# Mutations in a minibinder against a GTP-binding protein

Target, a GTP-binding protein: MKVIIAGSRSIDWPSFIQMWDLLPKEIPKLFTEVVSGGATGPDSHGEIVAKHNGLGVKRFIPSWTTLGKKAGILRNVDMGEYADSAIVFWDGESRGSLHMFEYMKSKDKPAILLTKKGDKFDMEIIGEWK

Starting minibinder: QEEVKEEDGYITIKYMKRNGSLFMKNQARFYKAVQKLLKKKPNATLEDLRKLAKKYGLPPSDELDKEIEEYLKKVRNQ

Computed backbone of the complex, before any changes:
């Protein structure tokens, strides 16, 4: 399963690790490739996970010189079309991270939204993870 | 080692199999222990946390030091 790992840039490594630990244990066993947008935060944290678990990484690079201000949005659409699933690490506020989850939902693809609000966590799992 | 291939619009990387399950567990255990330590010793130093990291199987590195320093800064500036 090719998985997007994305989220709010404010989600630091320790918070990411805590949130990752909340995942059902069978879900990470499905992964073969991490799909990355190359941003700071969960994008980069997910590549670290791939490195230590021997997973592939496909990093989508925005074409800033060709596409200008829309390069990030179009990169995210390309990621959503390529990947089988997504796990989004959300601060409860960033619109871009929420949109990634909603994009996958709109495509009927498996998605998980992990939300951190202070010291509280929430997790929404949609679709069939197999 | 790793394999890196650059193409139009993306980079593909292949990594060698590692003990990734143990790495993630040790990271989680370490930060839980840091939270407990900071409740007992709010002024714990970088060196105190380095010693704790070693206990949980996290060898010293510049990357680990940077993560610890950033974590302490966030906890103390809130």
């Amino acid at each position: 399963m090719k998985v997007i790992i994305a989220g709010s840039r404010s989600i630091d490594w320790p918070s990411f690790i805590q949130m990752w630990d909340l995942l059902p244990k069978e879900i990470p066993k499905l992964f073969t490739e991490v799909v990355s947008g190359g941003a700071t935060g969960p994008d980069s944290h997910g590549e670290i996970v791939a490195k230590h678990n021997g997973l592939g990484v496909k990093r989508f690079i925005p074409s800033w010189t060709t596409l200008g201000k829309k390069a990030g949005i179009l990169r995210n659409v390309d990621m959503g079309e390529y990947a089988d699933s997504a796990i989004v690490f959300w601060d409860g506020e960033s619109r871009g991270s929420l949109h990634m989850f909603e994009y996958m939902k709109s495509k009927d693809k498996p998605a998980i939204l992990l939300t951190k609000k202070g010291d509280k966590f929430d997790m929404e799992i949609i679709g069939e993870w197999k | 080692q790793e394999e890196v291939k650059e193409e139009d619009g993306y980079i593909t990387i292949k990594y060698m199999k590692r003990n990734g399950s143990l790495f993630m567990k040790n990271q989680a255990r370490f930060y839980k222990a840091v939270q407990k330590l900071l409740k007992k010793k709010p002024n714990a130093t970088l060196e105190d946390l380095r010693k704790l990291a070693k206990k949980y199987g996290l060898p010293p590195s510049d990357e680990l030091d940077k993560e610890i320093e950033e974590y302490l800064k966030k906890v103390r500036n809130q």

All structures and effects described here are computed predictions, plausible but untested by experiment.

## G9V

G9V, in a binder loop, leaves predicted binding about the same. Neither version can be placed reliably on the target, so there are no contacts to compare. The starting design remains the incumbent.

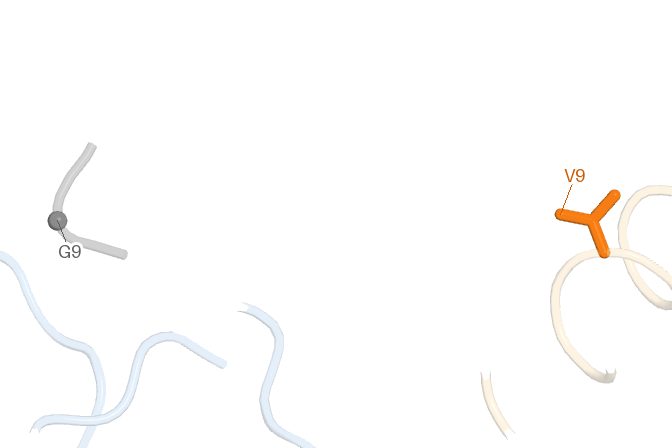
G9V, with the old binder laid onto the new pose, the old residue gray and the new one orange; target residues, blue in close-ups, are too distant to be drawn here. In every panel, a dashed line is a polar contact in that particular model; the text follows the consensus of the predictions, so the two can differ.

## E67L

E67L, in the binder's third helix, is predicted to improve binding greatly. The binder now adopts a well-defined pose, with L67 resting against target W13 and I48. Leucine probably suits this nonpolar patch better than glutamate, whose charge is costly to shield from water. The variant becomes the incumbent.

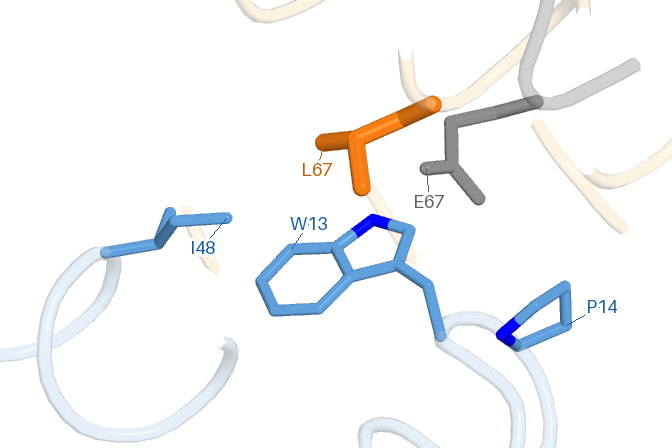
E67L with target W13, P14 and I48.

## Y31F

Y31F, in the binder's first helix, ranks level with the incumbent and is not kept. Without its hydroxyl, the ring still meets target W13 and P14, but both it and binder Q27 lose contact with target I17. Binder E70 gains hydrogen bonds to target H45 and the backbone of W13, which may offset those losses.

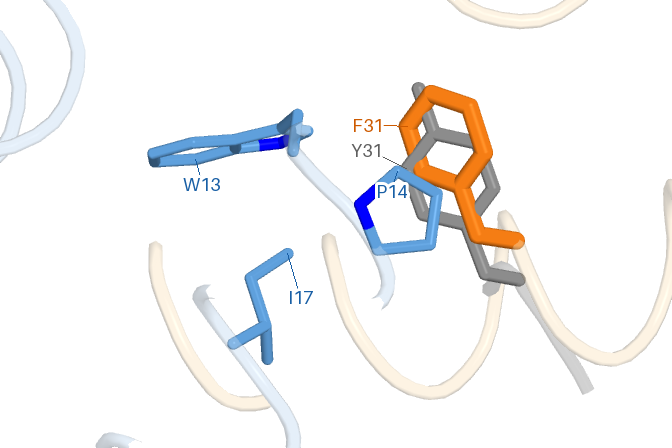
Y31F with target W13, P14 and I17.

## Y15G

Computed binding goes down sharply with Y15G, in a binder loop. The tyrosine lies against target A50, K51, G54 and V57, whereas the glycine variant has no dependable placement. Losing this broad contact, perhaps together with added loop flexibility, is the likely cause. Y15 stays.

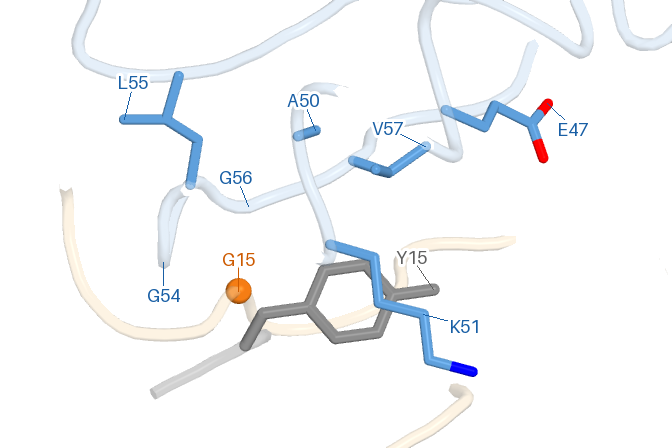
Y15G with target E47, A50, K51, G54, L55, G56 and V57.

## S21R

The predicted effect of S21R, in the binder's first helix, is neutral. Serine only grazes target N53, and the longer arginine makes similarly marginal contact with target K29 and N53. The position appears peripheral, and the incumbent is unchanged.

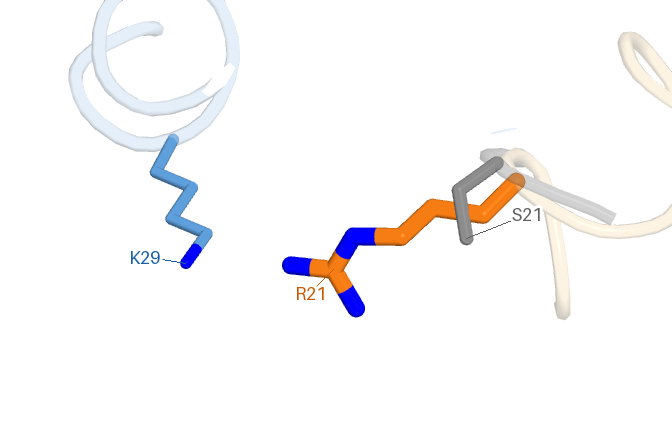
S21R with target K29.

## Q27Y

Q27Y, in the binder's first helix, is predicted to impair binding severely. Glutamine forms a hydrogen bond with target W13 and fits against both W13 and I17. With tyrosine, the binder's placement becomes uncertain, possibly because a rigid ring cannot fit that space or reproduce the bond. The mutation is discarded.

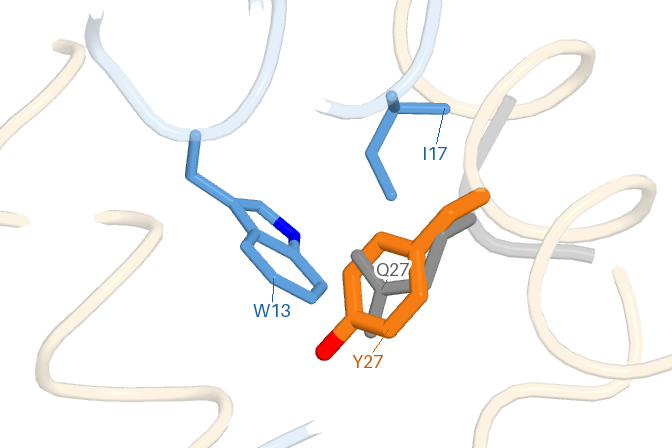
Q27Y with target W13 and I17.

## Q27L

Q27L ranks far worse than the incumbent and is dropped. Leucine preserves the contacts with target W13 and I17 but cannot form the hydrogen bond. Binder F23 also comes away from target W13 and I48, and a new hydrogen bond from binder Y31 to target W13 does not compensate. The glutamine amide may help hold the target tryptophan and the binder helix in register.

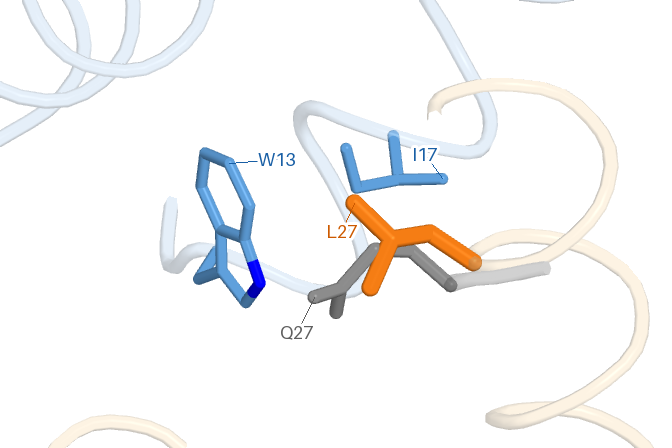
Q27L with target W13 and I17.

## M16I

M16I, in a binder loop, makes little difference to computed binding. Methionine just brushes target G54, and isoleucine does the same with target K51 and G54. Neither hydrophobic side chain seems to contribute much to the interface, and the variant is not adopted.

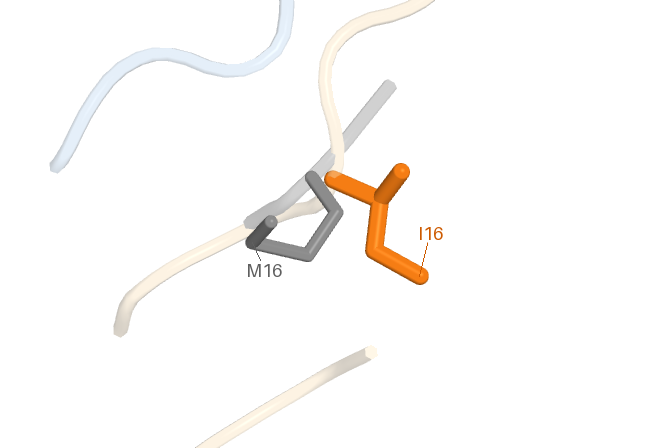
M16I, with no target residue near enough to be drawn.

## M16P

Computed binding goes up with M16P. Proline, like methionine, has only glancing contact with target G54, but the backbone of nearby binder G20 gains a hydrogen bond to target N53. Because proline restricts backbone rotation, the benefit may come from shaping the loop that leads into the first helix. The incumbent is now E67L+M16P.

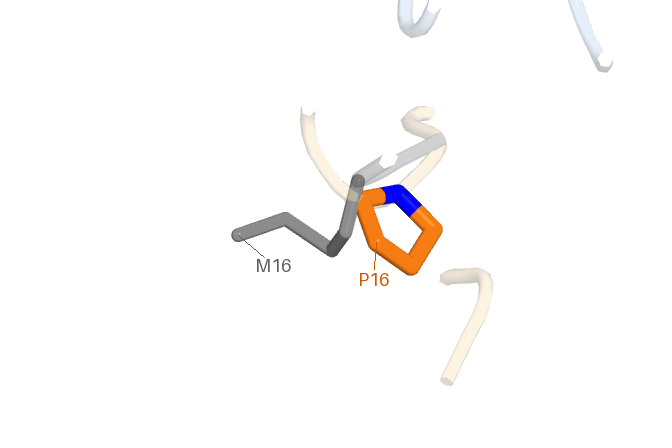
M16P, with no target residue near enough to be drawn.

## I11K

The predicted effect of I11K, in the binder's second strand, is negative. The main-chain hydrogen bond with target R59 survives, but the side chain leaves target I61 and lies along R59, bringing two positive charges together. Repulsion and the lost nonpolar contact could both contribute. I11 is retained.

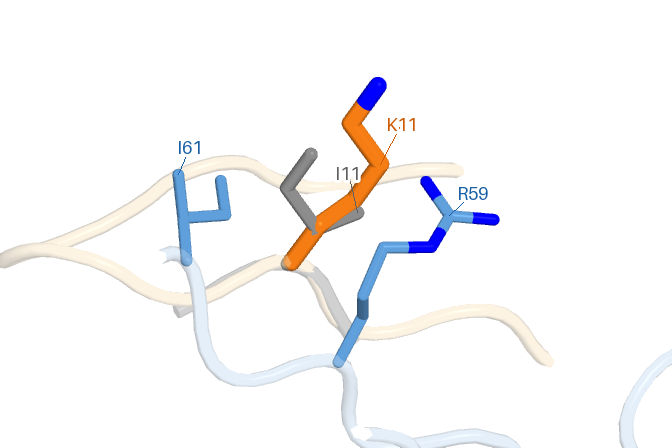
I11K with target R59 and I61.

## R18V

R18V, in the loop before the binder's first helix, ranks about the same as the incumbent. Valine contacts target H52 and N53, as arginine does. Binder Y15 gains contact with target V57, and binder M24 with target F16, while the backbone of binder G20 loses its hydrogen bonds to target H52 and N53. These changes may cancel, and the mutation is not carried forward.

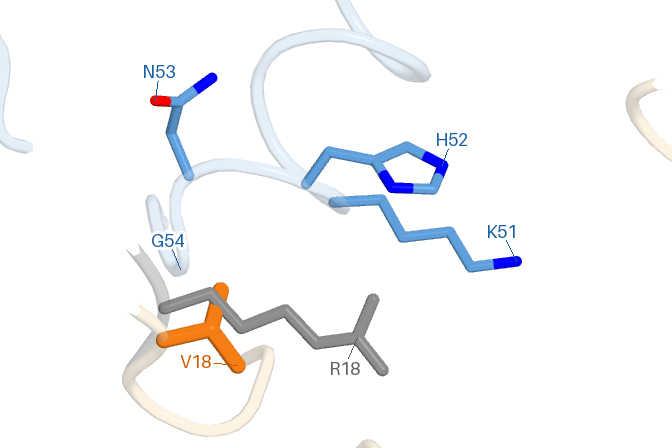
R18V with target K51, H52, N53 and G54.

## M24Y

M24Y, in the binder's first helix, has a strongly negative predicted effect. Methionine nestles among target I17, W20 and V49. Tyrosine keeps only V49 of these and adds a hydrogen bond to target N53. The flexible methionine probably follows this hydrophobic surface in a way that a flat ring cannot, and it stays.

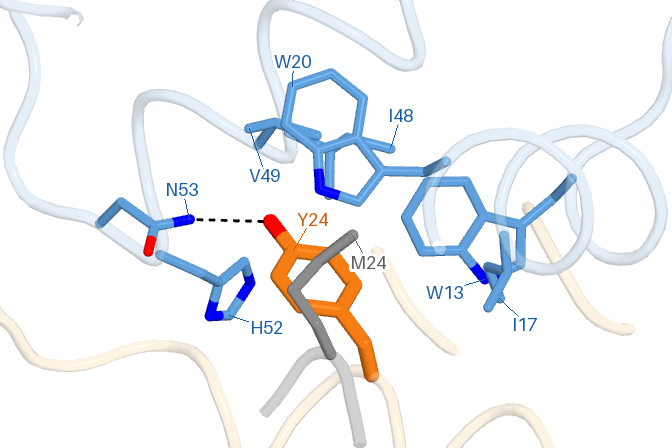
M24Y with target W13, I17, W20, I48, V49, H52 and N53.

## I11E

I11E is predicted to impair binding and is set aside. Glutamate keeps the main-chain bond with target R59 and the contact with target I61, and adds a salt bridge to R59. Elsewhere, binder G20 loses its hydrogen bond to target N53. Since both charges rank below isoleucine, repulsion alone cannot explain this position, which more likely favors a nonpolar, β-branched residue suited to a strand.

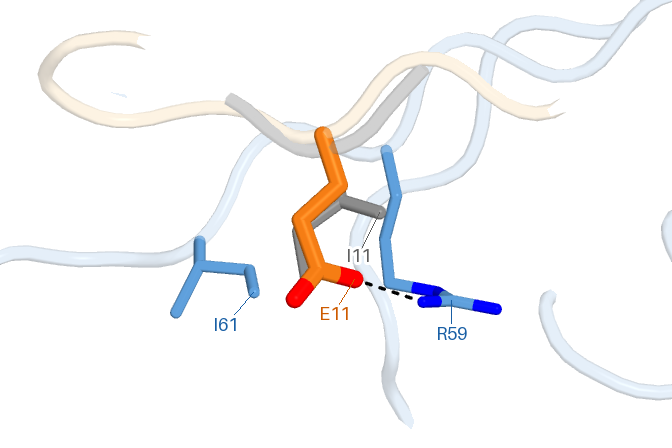
I11E with target R59 and I61.

## Y31W

Y31W ranks better than the incumbent. Tyrosine and tryptophan both sit against target W13 and P14, so the contacts alone do not explain the gain. The larger indole ring may cover the same nonpolar surface more fully. The incumbent becomes E67L+M16P+Y31W.

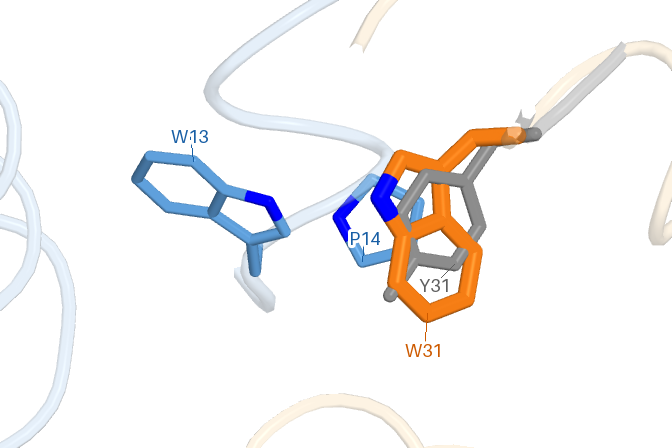
Y31W with target W13 and P14.

## Q27M

With Q27M, computed binding goes down, and the incumbent stands. Methionine still reaches target W13 and I17, but the hydrogen bond to W13 disappears, as do the contacts of binder F23 with target W13 and I48. Leucine shows the same losses, which suggests that hydrophobic contact cannot replace the polar amide here.

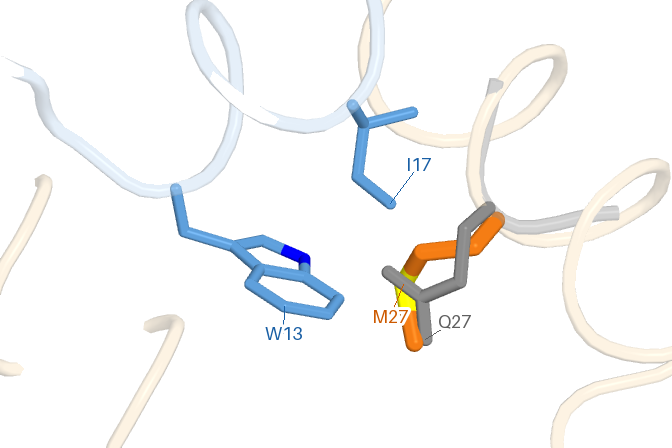
Q27M with target W13 and I17.

## F23L

F23L, in the binder's first helix, is predicted to impair binding greatly and is rejected. Phenylalanine spans target W13, I48 and H52, whereas leucine reaches only H52. Binder I11 also loses target I61, and binder L67 loses target I48. The aromatic ring appears to bridge two target helices and help seat the rest of the binder.

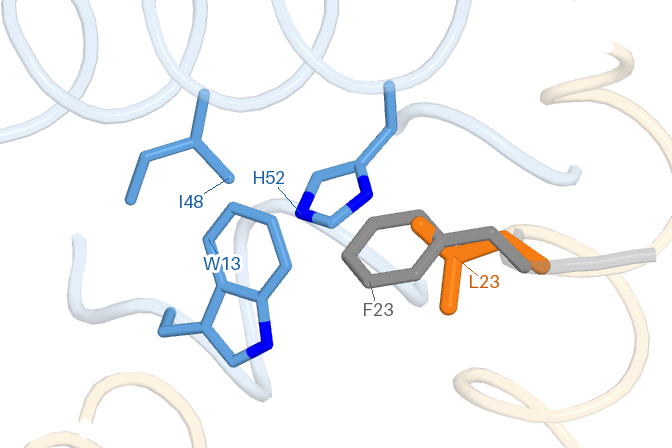
F23L with target W13, I48 and H52.

## E67L+M16P+Y31W

The best-ranked design in the series is E67L+M16P+Y31W: QEEVKEEDGYITIKYPKRNGSLFMKNQARFWKAVQKLLKKKPNATLEDLRKLAKKYGLPPSDELDKLIEEYLKKVRNQ

It ranks far better than the starting design, and its interface is predicted with confidence.

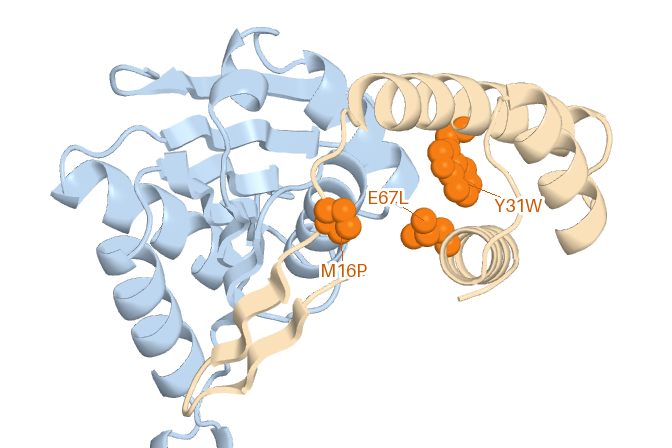
The whole final complex, with the target pale blue, the binder pale orange and the side chains that differ from the start shown as orange spheres.

The predictions favor a binder that covers the target's nonpolar helical surface around W13, P14, I17, W20, I48 and V49. On the binder, this calls for an aromatic ring at position 23, a flexible hydrophobic chain at 24, a large aromatic at 31 and leucine in preference to glutamate at 67. Among these, binder Q27 supplies a hydrogen bond to target W13 and outranks every replacement tried.

Along the target strand, the modelled backbones of binder G9, I11 and I13 pair with target I61, R59 and V57, respectively, and isoleucine is preferred at 11. The binder loop that follows does best with tyrosine at 15, against target A50, K51 and G54, and proline at 16. Binder E63 and K74 form salt bridges with target K51 and D12, respectively, although no variant tests their worth.

The substitutions tried at binder positions 18 and 21 are tolerated without benefit. The predictions disfavor shrinking binder Y15 or F23, putting tyrosine at 24 or 27, trading the Q27 amide for a nonpolar chain, and placing either charge at 11, even one that forms a salt bridge.